Student: The target is large ribosomal subunit protein uL29 from Flavobacteriia: MLRTMTTAELKKMNAEELANQYRTQKTELLDLKRKHRLSPLENPMRLTALRKDVARLATELTQRSKN

The starting nanobody, numbered sequentially, is: EVQLVESGGGLVQPGGSLRLSCAASGRTSDIVVLAWYRQAPGKGRELVAGILDLGSPFYADSVKGRFTISRDNAKNTLYLQMNSLRPEDTAVYYCAAIAIEFSPRNPRSAKIIVYWGQGTLVTVSS

The predicted pose of the binder on its target:
């Protein structure tokens, strides 16, 4: 299942790996948000952790794009 | 395919405020982040703030608490509200749109595409 990514893990990914992870994590986040609307999750910490990982991936992508 | 036009730069005294705007047009559906970067004279370009297509903003440490990024989806416009400006905030500010393009032929192959505006100058001086 999903885990919180570390800064070290993010820094080791190349741009293609970051893009694929972003797509995967965002897809899972949207799926969990849909499930939560239909039947509220007992423990929403999973949504919070996933939202943080998606944001971290997008932030790293943005930092590398400064050229 | 994406055009970005910045406006709102100018000369302002320390402690003052400015609001930058960035109008986006063209094919915006693949954009994952809208961001502001800046480049001070003699320095490299640096990230100032960004906002995800899901709405979460993020900021460089040097501007947290002073700058606010926002977007108006109806107008396709990105904003940067800059408060408590300091001389070290002097720079050309660039709007950027970051998109990801995945290959239909090889779905794990991805290209990061960055669209840039032409920049707007902000000068903070007495």
């Amino acid at each position: 299942m999903l885990r919180t990514m570390t800064t070290a893990e993010l820094k080791k990914m190349n741009a293609e790996e970051l893009a694929n992870q972003y797509r995967t994590q965002k897809t899972e986040l949207l799926d969990l948000k849909r499930k939560h609307r239909l039947s509220p999750l007992e423990n929403p910490m999973r949504l919070t952790a996933l939202r943080k990982d998606v944001a971290r991936l997008a932030t790293e992508l943005t930092q590398r794009s400064k050229n | 395919e994406v055009q970005l036009v910045e406006s709102g730069g100018g000369l302002v005294q320390p402690g003052g405020s400015l609001r930058l705007s960035c109008a986006a047009s063209g094919r915006t559906s693949d954009i994952v982040v809208l961001a502001w970067y800046r480049q001070a004279p003699g320095k490299g370009r640096e990230l100032v703030a960004g906002i995800l297509d899901l709405g979460s903003p993020f900021y460089a440490d040097s501007v947290k608490g002073r700058f606010t990024i926002s977007r108006d989806n109806a107008k396709n416009t990105l904003y940067l509200q800059m408060n408590s400006l300091r001389p070290e905030d002097t720079a050309v500010y660039y709007c950027a749109a970051i998109a990801i393009e995945f290959s239909p032929r090889n779905p794990r192959s991805a290209k990061i595409i960055v669209y840039w505006g032409q920049g707007t100058l902000v000068t903070v001086s007495s």

Tutor: Every structure here, and every verdict on whether an edit strengthens, weakens or maintains binding, is computed rather than measured.

Student: What does S109H + A110R do?

Tutor: It ranks far worse. Binder S109 and the backbone of A110 originally hydrogen-bond to target E16; afterwards, the nanobody cannot be placed reliably. The larger side chains may crowd this spot, but neither can be blamed alone.

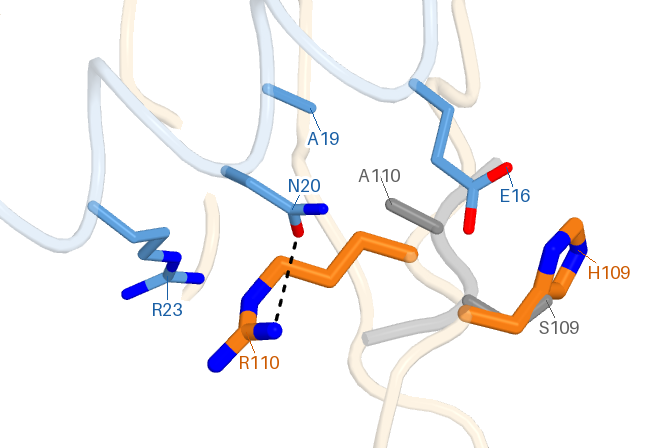
S109H + A110R near target E16, A19, N20 and R23, with old side chains gray, new ones orange and target residues blue. Dashes in these pictures mark polar contacts in a single prediction; the text counts only contacts that most of the models share.

Student: How about L52I + R108Y?

Tutor: It ranks about the same, so the start remains the working design. Binder I52 keeps leucine's contact with target A58 but loses A55. Binder Y108 retains the backbone hydrogen bond to target N20, which needs no particular side chain, and also rests against that residue.

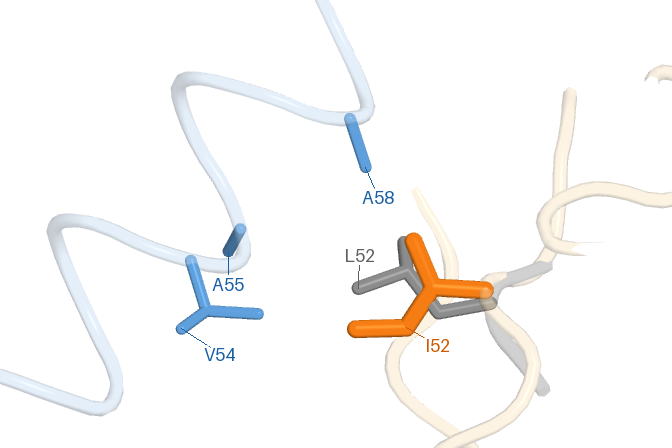
L52I beside target V54, A55 and A58.

Student: And D53F + L54F?

Tutor: The predicted effect is negative. Binder D53 hydrogen-bonds to target Y22 and forms a salt bridge with K26. F53 touches both, plus target L30, but can make neither bond. Binder position 54 shifts from target K26 to L29 and V54. The new hydrophobic contacts probably fail to repay the lost polar ones.

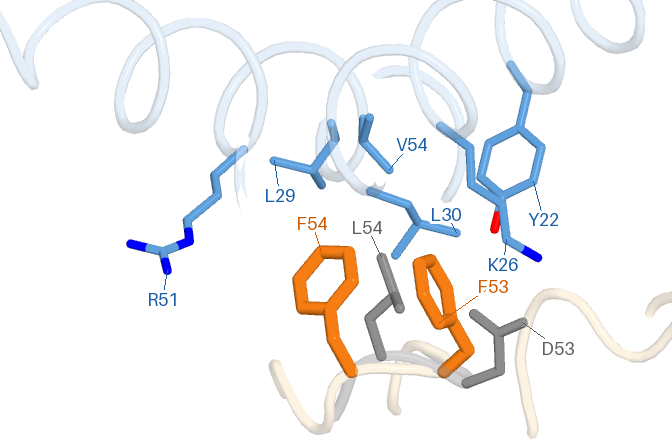
D53F + L54F with target Y22, K26, L29, L30 and V54.

Student: What happens with P57T?

Tutor: It comes out ahead in the prediction and joins the working design. Neither residue touches the target consistently, so contacts don't explain the gain. Removing proline's backbone constraint might let the binder's CDR2 loop settle differently.

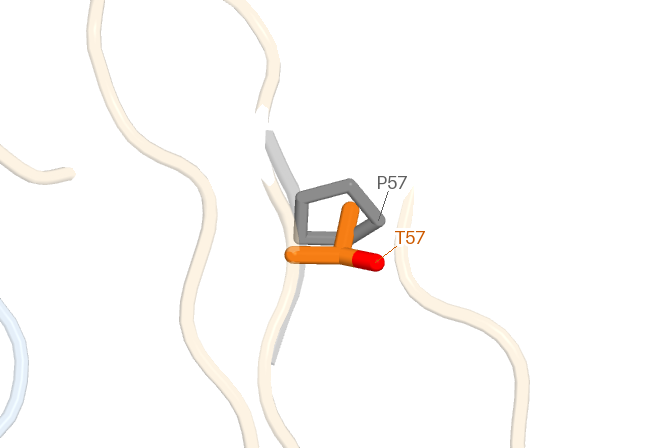
P57T, with no target residue close enough to draw.

Student: This round brings L52S. How does it fare?

Tutor: It is predicted to bind more tightly, and is kept. Leucine lies against target V54, A55 and A58, whereas serine only grazes Y22 and A58. Meanwhile, binder F58 gains contact with target A58, and binder I112 with target A15. A smaller residue may let the surrounding surface fit more closely.

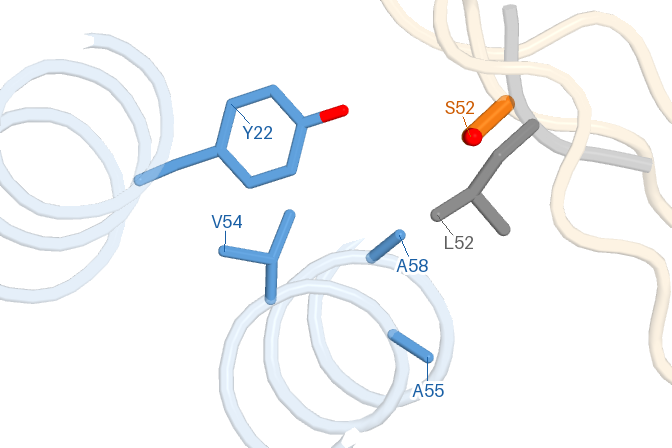
L52S among target Y22, V54, A55 and A58.

Student: What about L54V + F58H?

Tutor: The pair ranks better, and both edits carry forward. Binder V54 touches target K26, as leucine does. Binder H58 preserves the ring's contacts with target A58, T59 and T62 while adding hydrogen bonds to both threonines. A polar ring plausibly suits their hydroxyl groups, though its effect cannot be separated from the valine's.

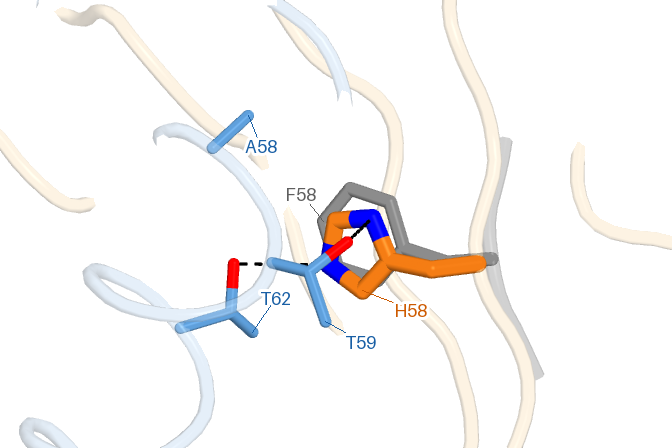
F58H facing target A58, T59 and T62.

Student: How does I98T do?

Tutor: It falls far behind in the prediction. Binder I98 sits against target T62 and S65. Threonine hydrogen-bonds to S65 but gives up that packing, and binder L47 loses target Q63. Nonpolar bulk seems worth more here than an extra hydrogen bond.

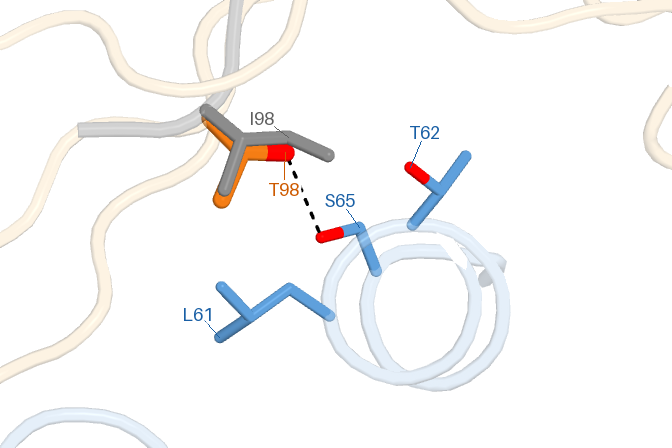
I98T near target L61, T62 and S65.

Student: And V33E + S109T?

Tutor: By the model, it is much less likely to bind. In the working design, binder V33 rests on target A58 and T62, while binder S109 only brushes target E16. The edited complex has no trustworthy arrangement. Burying glutamate's charge is a likely cause, although the edits are not tested separately.

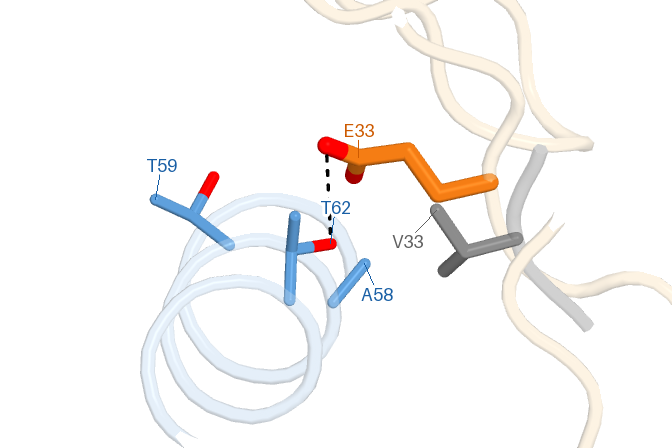
V33E beside target A58, T59 and T62.

Student: What does S52K give?

Tutor: A strongly negative predicted effect. Serine's light contact with target Y22 and A58 gives way to a complex too uncertain to interpret. Lysine may be too long for the space, or its charge poorly accommodated.

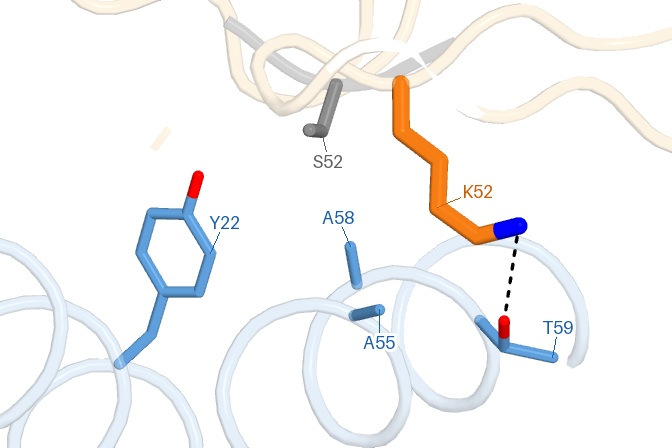
S52K with target Y22, A55, A58 and T59.

Student: How does P107Q + A110N compare?

Tutor: It comes out roughly level and is not adopted. Binder position 107 loses its backbone hydrogen bond to target R23. Binder position 110 trades its bond to target E16 for bonds to N20 and R23, and touches A19. Elsewhere, binder H58 and F102 lose some contacts while I100 and I112 gain others, so the changes may cancel.

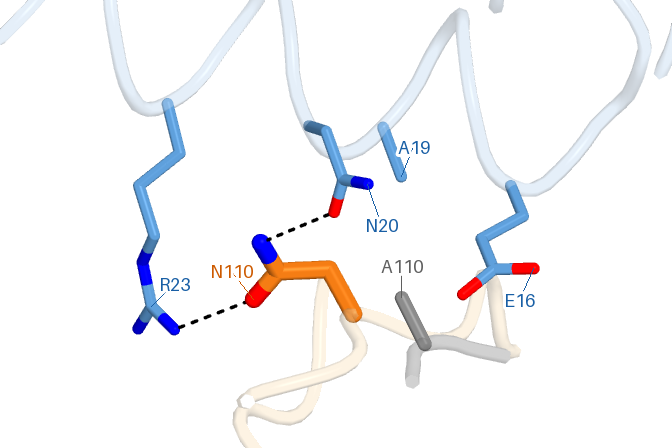
A110N near target E16, A19, N20 and R23.

Student: What about I100M + F102N?

Tutor: It is predicted to bind much more weakly. Binder M100 keeps target A19 and reaches R23. Binder N102 offers a hydrogen bond to R23 in place of a ring covering target A19, N20 and R23. Binder H58 also swaps its bonds to target T59 and T62 for one to Q63, suggesting that the pair disturbs the wider fit.

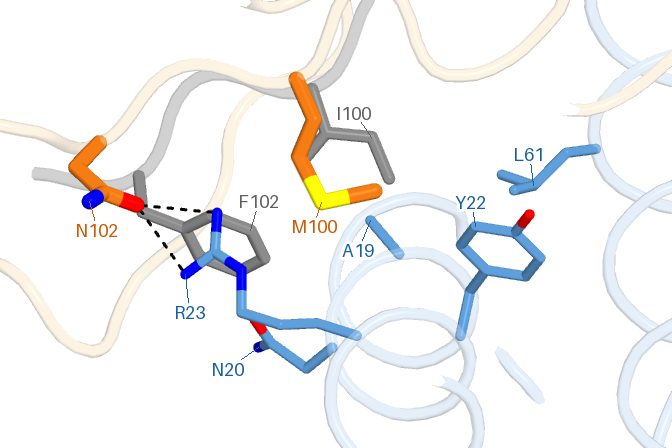
I100M + F102N with target A19, N20, Y22, R23 and L61.

Student: And the round with D53E?

Tutor: It ranks far worse. Aspartate bonds to target Y22 and K26, but glutamate yields no dependable binding geometry. Since the charge is unchanged, the extra methylene probably puts the carboxylate out of position.

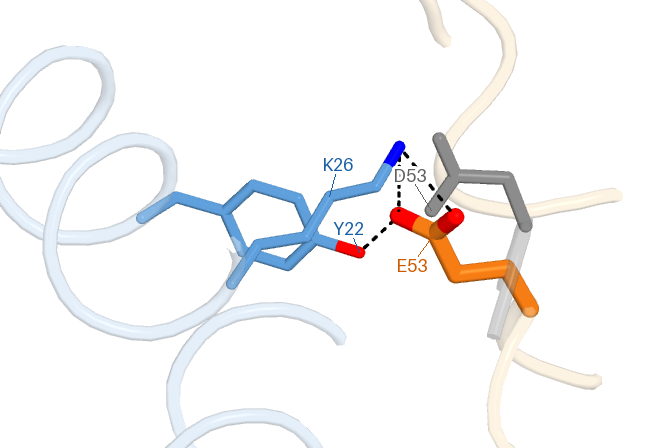
D53E beside target Y22 and K26.

Student: How does S52M fare?

Tutor: It comes out far behind in the prediction. Serine skims target Y22 and A58; with methionine, the nanobody's placement is unclear. Methionine is uncharged yet fares like lysine, which points to length as the trouble. The shorter, branched leucine and isoleucine appear tolerable, and serine preferable.

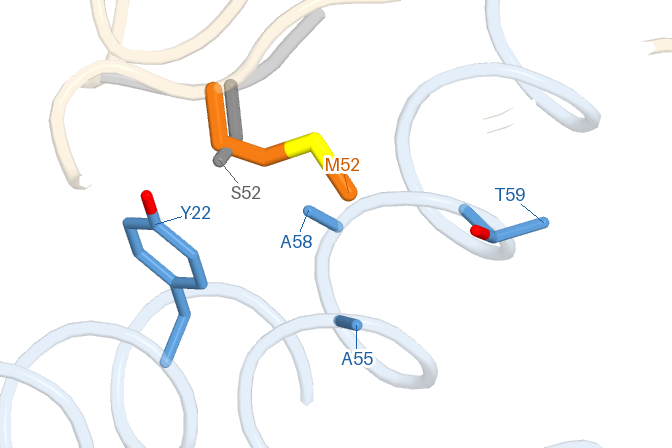
S52M among target Y22, A55, A58 and T59.

Student: What happens with F102I + P107T?

Tutor: Predicted binding is essentially unchanged, so the working design stays. Binder I102 holds on to target R23 but not A19 or N20, and binder T107 loses the backbone bond to R23. Neighbors may compensate: binder I100 picks up target Y22 and R23, and binder I112 picks up target A19.

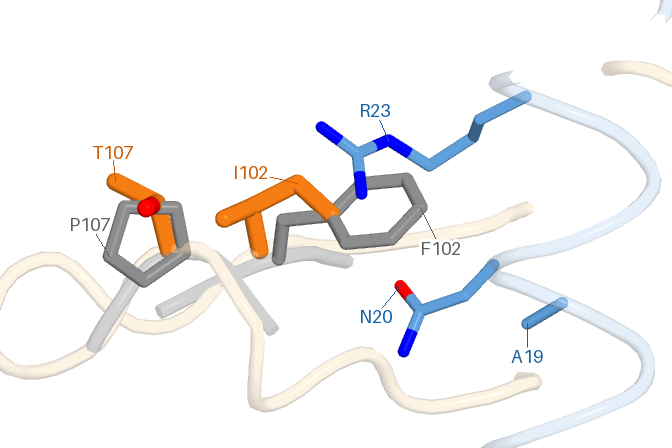
F102I + P107T facing target A19, N20 and R23.

Student: And D53M + A110W?

Tutor: The model finds it far less likely to bind. No reliable structure emerges to show new contacts. Methionine cannot reproduce aspartate's polar bonds to target Y22 and K26, and tryptophan may crowd the place where alanine's backbone meets target E16. Either could be responsible.

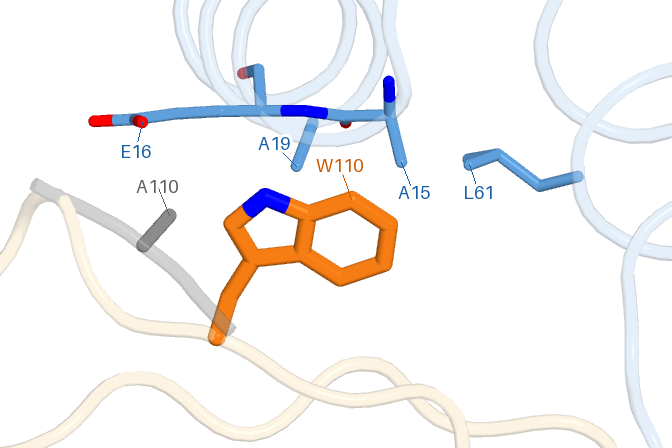
A110W near target A15, E16, A19 and L61.

Student: What does V32I + I98R do?

Tutor: It ranks much worse. Beforehand, binder V32 touches target Y22, and binder I98 touches target T62 and S65; afterwards, the arrangement is unresolved. Long, charged arginine is the likelier culprit, given the result with threonine there, but this pair cannot establish that.

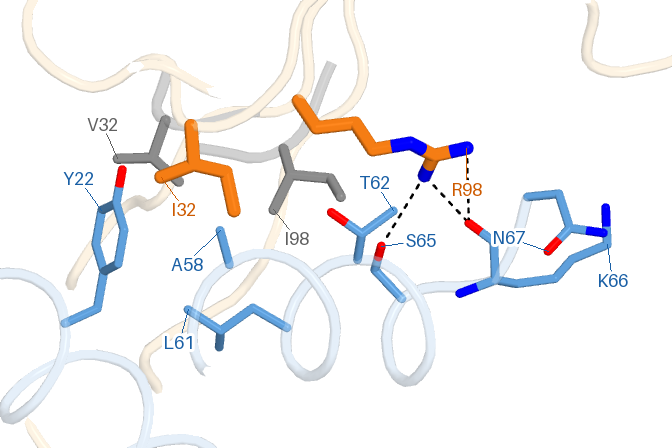
V32I + I98R with target Y22, L61, T62, S65 and nearby residues.

Student: Which design is best overall?

Tutor: The one carrying L52S + L54V + P57T + F58H, all in CDR2. It ranks far better than the start, with moderate confidence in its predicted interface.

Its sequence is: EVQLVESGGGLVQPGGSLRLSCAASGRTSDIVVLAWYRQAPGKGRELVAGISDVGSTHYADSVKGRFTISRDNAKNTLYLQMNSLRPEDTAVYYCAAIAIEFSPRNPRSAKIIVYWGQGTLVTVSS

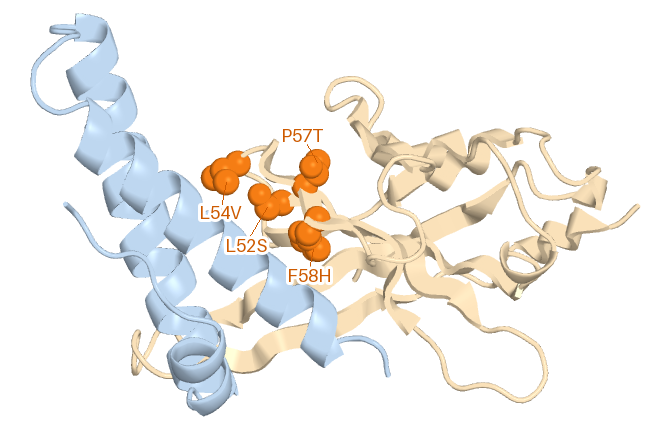
The whole final complex, with the target pale blue, the binder pale orange and side chains that differ from the start as orange spheres.

Student: So what does this target want from a binder?

Tutor: The predictions favor aspartate at binder position 53 to meet target Y22 and K26, with a small residue at 52 and threonine over proline at 57. They also favor binder H58 against target T59 and T62, together with binder V54.

Around target T62, S65 and K66, they favor nonpolar packing from binder I98, alongside V33 and the unedited framework residues Y37, L47 and W116. Near target A19 and R23, hydrophobic residues at binder positions 100 and 102 appear suitable. Binder positions 107, 108 and 110 supply backbone hydrogen bonds and tolerate some substitution.

The predictions argue against long side chains at binder position 52, lengthening aspartate at 53, and polar residues at 98. Less certainly, because the edits come in pairs, they disfavor hydrophobic residues at 53, charge at 33, a small polar residue at 102 and great bulk at 110.